Side-chain swaps in an antibody against the ASC pyrin domain

The starting design is an antibody Fv modelled on the pyrin domain of human ASC (apoptosis-associated speck-like protein containing a CARD).

Starting design: VH: QVQLVQSGAEVKKPGASVKVSCKAFGYTFTKYDIHWVRQAPGQGLEWVGWIDNDDDETNYAQKFQGRVTMTRDTSISTAYMELSRLRSDDTAVYYCARLDNRYGELGIWGQGTMVTVSS VL: DIQMTQSPSSVSASVGDRVTIACRASESISSELNWYQQRPGKAPQLLIYAASSLQSGVPSRFSGSGSGTDFTLTINSLQPEDFATYYCQQMYEYPLTFGGGTKLEIK

Target: MGRARDAILDALENLTAEELKKFKLKLLSVPLREGYGRIPRGALLSMDALDLTDKLVSFYLETYGAELTANVLRDMGLQEMAGQLQAATHQ

Co-folded model of the target and the binder:
Amino acid sequence: MGRARDAILDALENLTAEELKKFKLKLLSVPLREGYGRIPRGALLSMDALDLTDKLVSFYLETYGAELTANVLRDMGLQEMAGQLQAATHQ
Amino acid sequence: QVQLVQSGAEVKKPGASVKVSCKAFGYTFTKYDIHWVRQAPGQGLEWVGWIDNDDDETNYAQKFQGRVTMTRDTSISTAYMELSRLRSDDTAVYYCARLDNRYGELGIWGQGTMVTVSS
Amino acid sequence: DIQMTQSPSSVSASVGDRVTIACRASESISSELNWYQQRPGKAPQLLIYAASSLQSGVPSRFSGSGSGTDFTLTINSLQPEDFATYYCQQMYEYPLTFGGGTKLEIK
């Protein structure tokens, strides 16, 4: 309820299978802040929304994980969904 | 009863290496990341780094880059931290702690391993 | 790196007192702050996560508040077992960093 992890999961669970695949592919090339590592491609491609949420939070922590998720959603053209995610995390 | 049990105290000379083990009980070891935190005598807590739960990715604090290696042996539910080229200011209690990825907190800690570096 | 500053560094109080401990982050960390209790010779134990969420099994006399840069841990009716050192820790960005600690001493 206001935790960024829950907002990330909600956004990713509302993606179609095709959209989730696009999200993962965009995530492979999204610019990352200095000091953060990229989720390995092999691990990423097999993840469902729950797994991906857990990885986003473990690699990037909740706030940056939510920001990164919103950025990728916008890059995919899913502006309303990105906005909903940011509103749920007080962005 | 969820618990992390660490290896015993170590006394080392400057320039040596130490490898601390952290064995998990009572939960699925491969579901959770392991973090390492140290505490010098009379001092506060300092994060050393973490190892990922299923693909062995690591993230180390900058001051330990090049001297620390974190590994796991999932067949015996054990995480390891090895620190090389030891200095006297590496004297500390080293803790392993389990991160609950769903809540973002270090809720389960090992009992600590005292590493003393003296000449 | 985010610097965490705790105050006071020590506090003396009596059983039954209300005690507050402050923690300040060098930049906004949203609500990504944990509180730990460490008794002498023991590992830290989680009290509070996400600034205000009480860990399971922690007595309700403990509470946390704050967001952004300023956070507070409150103990509402100090008990003898609360004699310990308390640490805040930010979970907002790597590297994870802790406050310097606040030692709570019983008068």

Heavy-chain CDR-H2 sets aspartates against target Lys55 and Trp50 against target Phe59, while CDR-H3 reaches target Arg3 and Arg5. Light-chain CDR-L3 rests on target Tyr36, Leu61 and Thr63. Numbering runs sequentially along each chain. All structures and outcomes here are computed, and none is confirmed by experiment. Each design is built from and compared with the best so far, called the reference.

1. Q: Heavy-chain Tyr103 only grazes target Arg3 and Glu62. What does leucine in its place do? A: Predicted affinity hardly changes, and the reference stays. Leu103 makes a backbone hydrogen bond to target Arg3 while heavy-chain Asn101 loses its own to target Arg5, possibly an even trade.

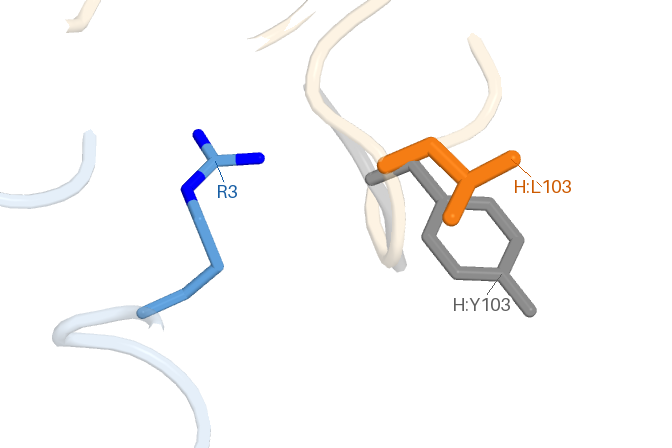
Leucine (orange) in place of heavy-chain Tyr103 (gray), with target Arg3 (blue). Dashes in these pictures mark polar contacts in a single prediction; some don't hold up in repeat predictions, and the text doesn't count them.

2. Q: What about valine in place of heavy-chain Asn101, whose backbone hydrogen-bonds to target Arg5? A: Computed binding goes up, and this becomes the reference. Valine only brushes target Arg3 and Arg5, so the benefit may be indirect. Heavy-chain Asp55 gains a salt bridge to target Lys55, and heavy-chain Arg102 settles against target Arg5 despite their like charges.

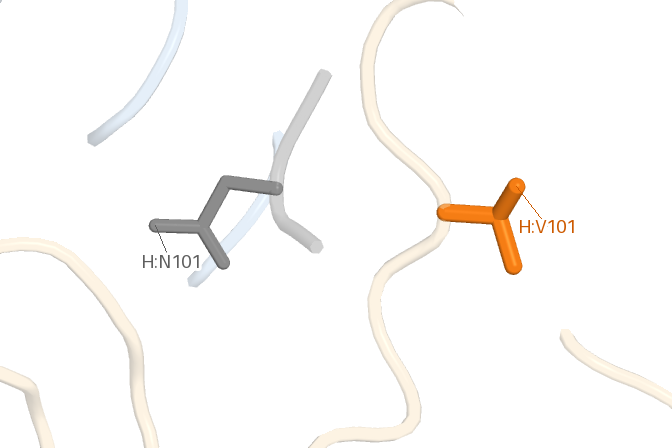
Valine in place of heavy-chain Asn101, with the old binder laid onto the new pose.

3. Q: Heavy-chain Asp52 forms a salt bridge with target Lys55 and touches Phe59. How does tyrosine fare there? A: Predicted affinity decreases. The ring lies against target Lys55 and Ser58, but the salt bridge goes, and heavy-chain Asn53 and Asp54 also lose their bonds to that lysine. Packing seems a poor substitute for charge pairing here.

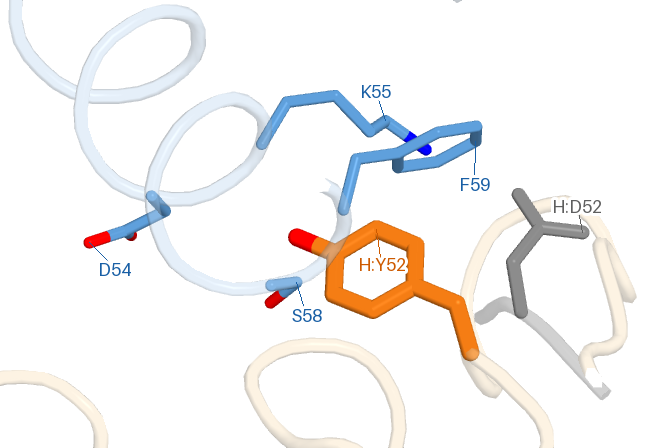
Tyrosine in place of heavy-chain Asp52, with target Asp54, Lys55, Ser58 and Phe59.

4. Q: Heavy-chain Glu57 lies against target Pro40 and Phe59. What follows from serine in its place? A: Predicted affinity increases, and the swap is kept. Serine retains only the contact with target Phe59. A small, neutral side chain probably suits this nonpolar patch better than a carboxylate, which is costly to shield from water.

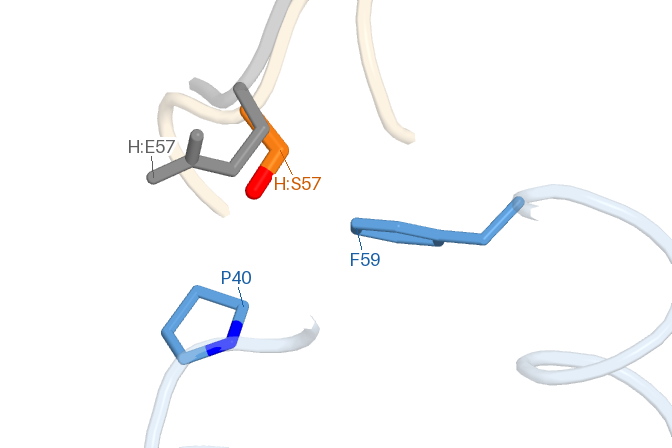
Serine in place of heavy-chain Glu57, with target Pro40 and Phe59.

5. Q: Light-chain Glu32 sits near the like-charged target Glu62, and light-chain Glu93 skims target Tyr36 and Leu61. What happens with tyrosine in place of Glu32 and glutamine in place of Glu93? A: Computed binding holds level, so neither is kept. Tyrosine touches target Glu62 and hydrogen-bonds to it and to the Ala4 backbone, while glutamine stays peripheral. The contacts do not explain why removing the charge conflict brings nothing.

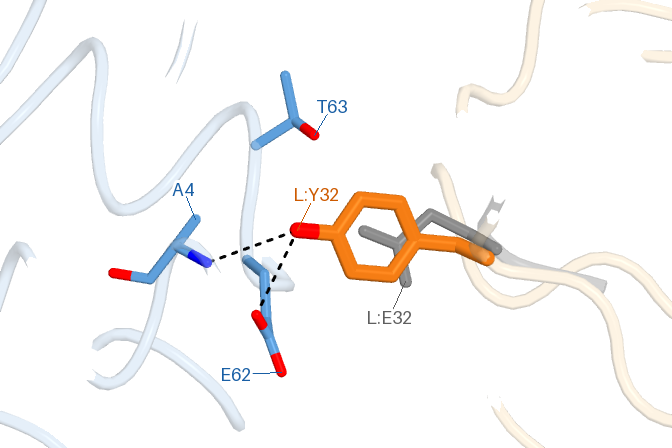
Tyrosine in place of light-chain Glu32, with target Ala4, Glu62 and Thr63.

6. Q: And tyrosine alone in place of light-chain Glu32, beside target Glu62? A: Computed binding goes down sharply. Tyrosine again bonds to target Glu62 and also touches Met1, but the pose shifts. Heavy-chain Asp55 loses its bridge to target Lys55, and light-chain Met91 leaves target Leu61. The shift may matter more than the ring's own contacts.

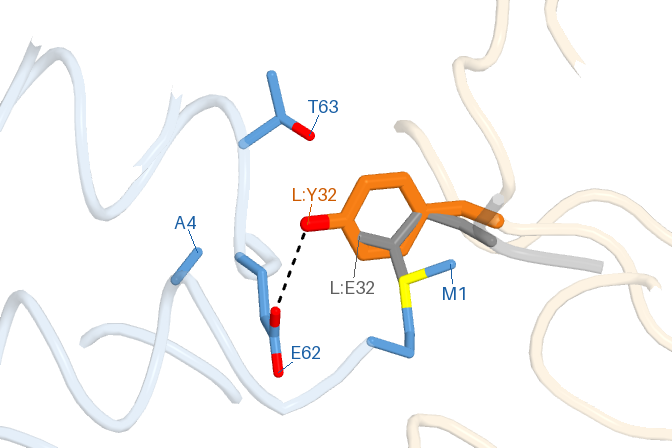
Tyrosine in place of light-chain Glu32, with target Met1, Ala4, Glu62 and Thr63.

7. Q: Heavy-chain Gly104 scarcely meets target Arg3, and light-chain Glu93 skims target Tyr36 and Leu61. What of serine in place of Gly104 with glutamine in place of Glu93? A: Predicted affinity increases, and both enter the reference. Serine hydrogen-bonds to target Glu62, glutamine remains marginal, and light-chain Glu32 trades its closeness to target Glu62 for a hydrogen bond to Thr63. Better polar pairing may be the reason, though neither swap is tested alone.

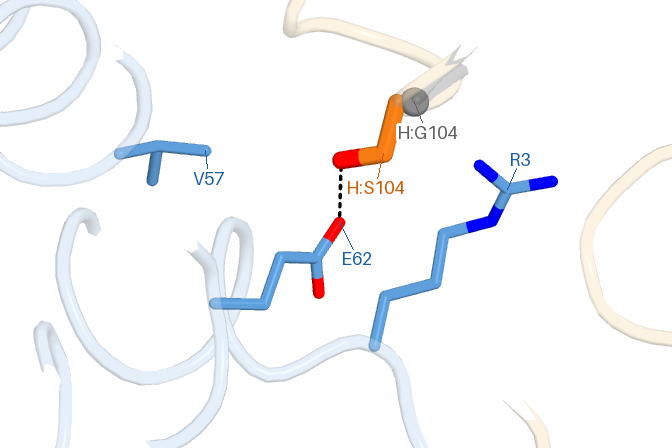
Serine in place of heavy-chain Gly104, with target Arg3, Val57 and Glu62.

8. Q: Heavy-chain Val101 now rests on target Asp54, Val57 and Ser58. Light-chain Tyr94 lies on target Tyr36 and Leu61 and hydrogen-bonds to the Ser58 backbone. What comes of asparagine in place of Val101 and methionine in place of Tyr94? A: Predicted affinity decreases greatly. Both keep most of the old contacts, but asparagine loses target Asp54 and methionine lacks the hydroxyl to bond with target Ser58. Either loss could be responsible.

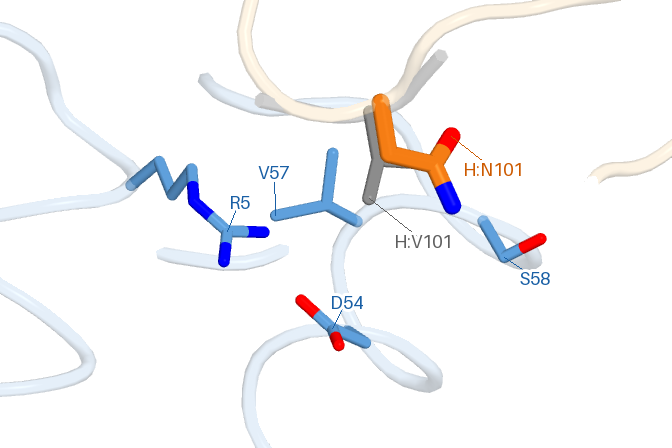
Asparagine in place of heavy-chain Val101, with target Arg5, Asp54, Val57 and Ser58.

9. Q: With light-chain Glu32 now hydrogen-bonded to target Thr63, what does tyrosine in its place do? A: Computed binding is about the same, and the reference stands. Tyrosine touches and bonds to target Glu62, while heavy-chain Asp54 loses its bridge to target Lys55. As in design 5, light-chain Gln93 is present and may make the ring tolerable.

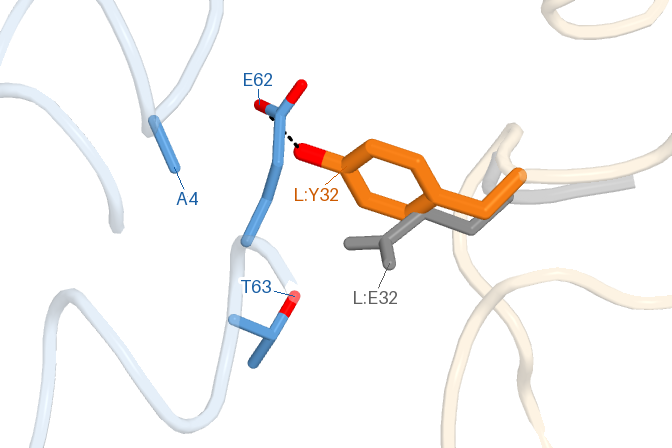
Tyrosine in place of light-chain Glu32, with target Ala4, Glu62 and Thr63.

10. Q: Heavy-chain Arg102 bonds through its backbone to target Arg3 and leans on Arg5. What if tyrosine takes its place? A: Predicted affinity stays level, and arginine remains. Tyrosine keeps the backbone bond and lies against both target arginines, suggesting that positive charge is dispensable here.

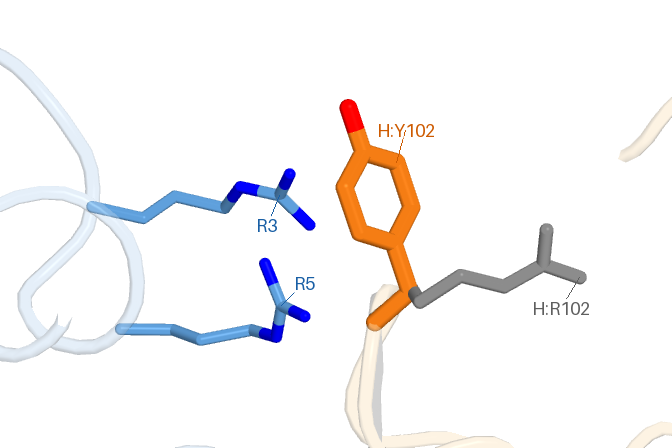
Tyrosine in place of heavy-chain Arg102, with target Arg3 and Arg5.

11. Q: How about tryptophan in place of heavy-chain Asn59, which hydrogen-bonds to the backbone of target Gly35? A: Little changes in computed binding, and the swap is dropped. The ring covers target Gly35 and Tyr36, perhaps just making up for the lost bond.

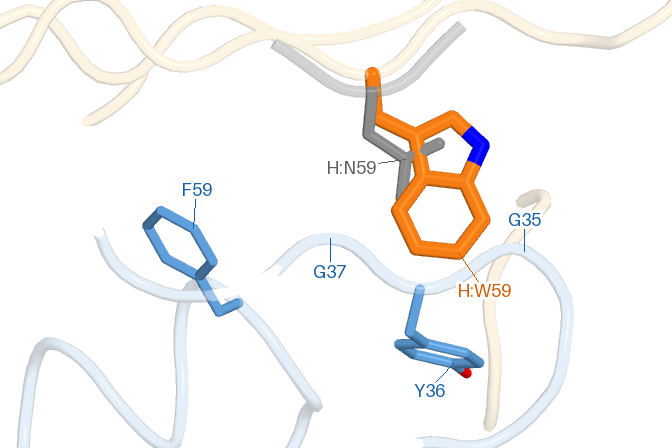
Tryptophan in place of heavy-chain Asn59, with target Gly35, Tyr36, Gly37 and Phe59.

12. Q: Heavy-chain Trp50 rests on target Phe59, and heavy-chain Asp55 touches target Pro40 and Ala43 while pairing with Lys55. What happens with valine in place of Trp50 and tyrosine in place of Asp55? A: Computed binding goes down steeply. The antibody can no longer be placed reliably, so no new contacts can be read. Losing the large ring, the charge or both is a plausible cause.

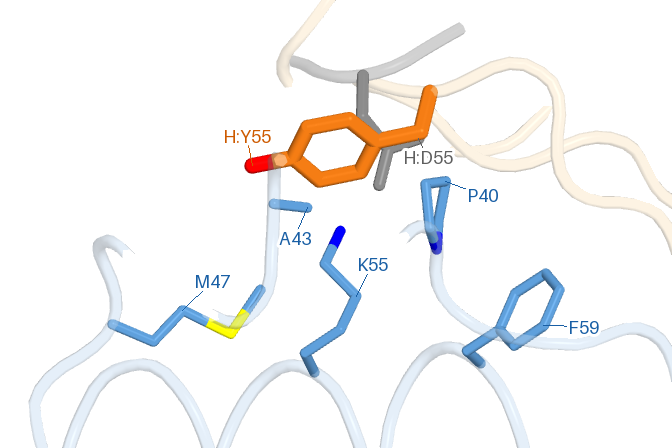
Tyrosine in place of heavy-chain Asp55, with target Pro40, Ala43, Lys55 and Phe59.

13. Q: Light-chain Tyr92 lies on target Thr63, and light-chain Gln93 grazes target Tyr36 and Leu61. What of phenylalanine in place of Tyr92 and glutamate in place of Gln93? A: Predicted affinity is essentially unchanged, and neither is adopted. Both positions keep their contacts, so the Tyr92 hydroxyl appears unnecessary.

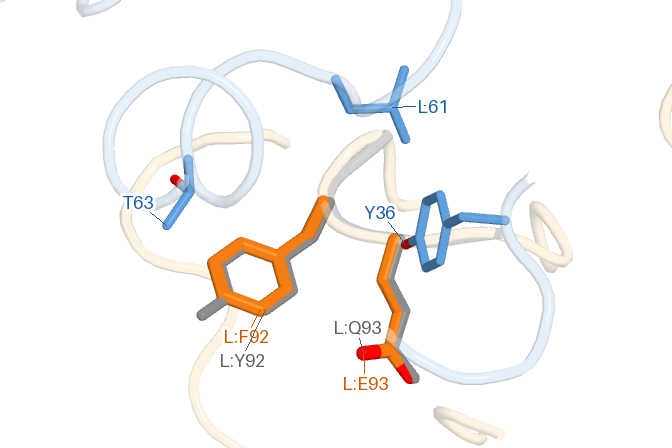
Phenylalanine and glutamate in place of light-chain Tyr92 and Gln93, with target Tyr36, Leu61 and Thr63.

14. Q: Heavy-chain Val101 contacts target Asp54, Val57 and Ser58, and light-chain Glu32 bonds to target Thr63. What follows from threonine in place of Val101 and tyrosine in place of Glu32? A: Computed binding holds steady, leaving the reference as it is. Threonine stays on target Val57 and Ser58 and hydrogen-bonds to target Asp54, while tyrosine again engages target Glu62. Threonine's valine-like branched shape probably lets it fit.

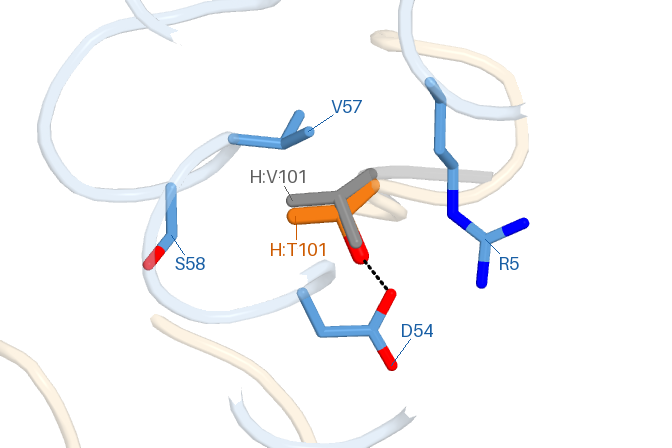
Threonine in place of heavy-chain Val101, with target Arg5, Asp54, Val57 and Ser58.

15. Q: What does aspartate do in place of heavy-chain Arg102, which bonds to target Arg3 and leans on Arg5? A: Predicted affinity decreases. Aspartate forms a salt bridge with target Arg5, but sits near the negative target Asp54 and loses the backbone bond to Arg3. These costs likely outweigh the new pairing.

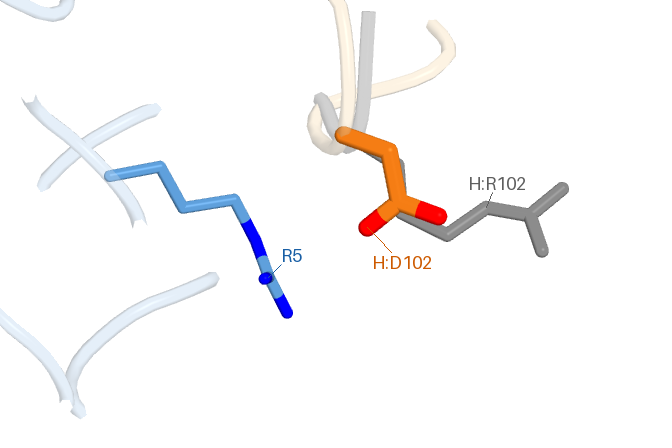
Aspartate in place of heavy-chain Arg102, with target Arg5.

16. Q: Light-chain Tyr92 touches target Thr63, and light-chain Tyr94 engages target Tyr36, Ser58 and Leu61. What about asparagine in place of Tyr92 and tryptophan in place of Tyr94? A: Computed binding goes down. Asparagine hydrogen-bonds to target Thr63. Tryptophan still covers target Tyr36 and Leu61, but exchanges the bonds to Tyr36 and Ser58 for one to the Phe59 backbone. That exchange or the lost ring at light-chain position 92 may account for the drop.

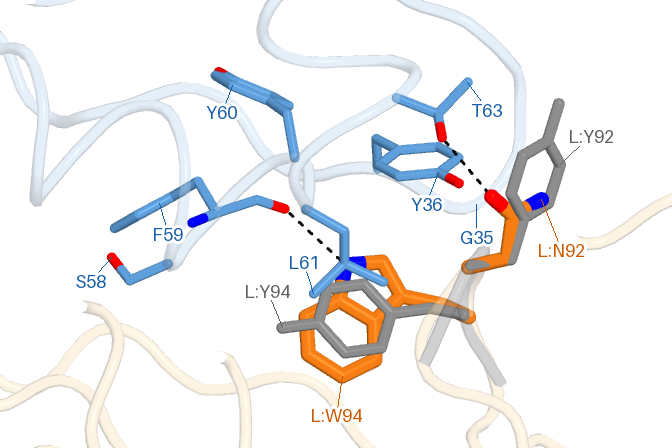
Asparagine and tryptophan in place of light-chain Tyr92 and Tyr94, with target Tyr36, Ser58, Phe59, Leu61 and Thr63.

The best overall is design 7, with a confidently modelled interface and far higher predicted affinity than the start. It carries heavy-chain Ser57, Val101 and Ser104 and light-chain Gln93.

Final design: VH: QVQLVQSGAEVKKPGASVKVSCKAFGYTFTKYDIHWVRQAPGQGLEWVGWIDNDDDSTNYAQKFQGRVTMTRDTSISTAYMELSRLRSDDTAVYYCARLDVRYSELGIWGQGTMVTVSS VL: DIQMTQSPSSVSASVGDRVTIACRASESISSELNWYQQRPGKAPQLLIYAASSLQSGVPSRFSGSGSGTDFTLTINSLQPEDFATYYCQQMYQYPLTFGGGTKLEIK

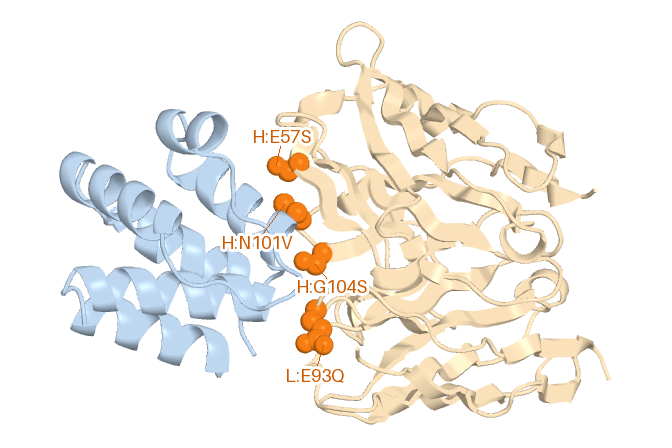
The final complex, with the target pale blue, the binder pale orange and side chains that differ from the start as orange spheres.

What does this target want from a binder? The predictions favor aspartates at heavy-chain positions 52, 54 and 55 around target Lys55, with heavy-chain Trp50 and a small, neutral residue 57 against target Phe59. In heavy-chain CDR-H3, they favor a compact branched residue at 101 over target Val57 and Ser58, and arginine or tyrosine at 102 along target Arg5. The best model also has heavy-chain Ser104 bonded to target Glu62, an aromatic ring at light-chain 92 on target Thr63, and light-chain Tyr94 spanning target Tyr36, Ser58 and Leu61. Support for these three, as for heavy-chain Trp50 and Asp55, comes from paired swaps.

The predictions argue against trading the aspartates for rings, placing an acid at heavy-chain 102 near target Asp54, and combining light-chain Tyr32 with Glu93.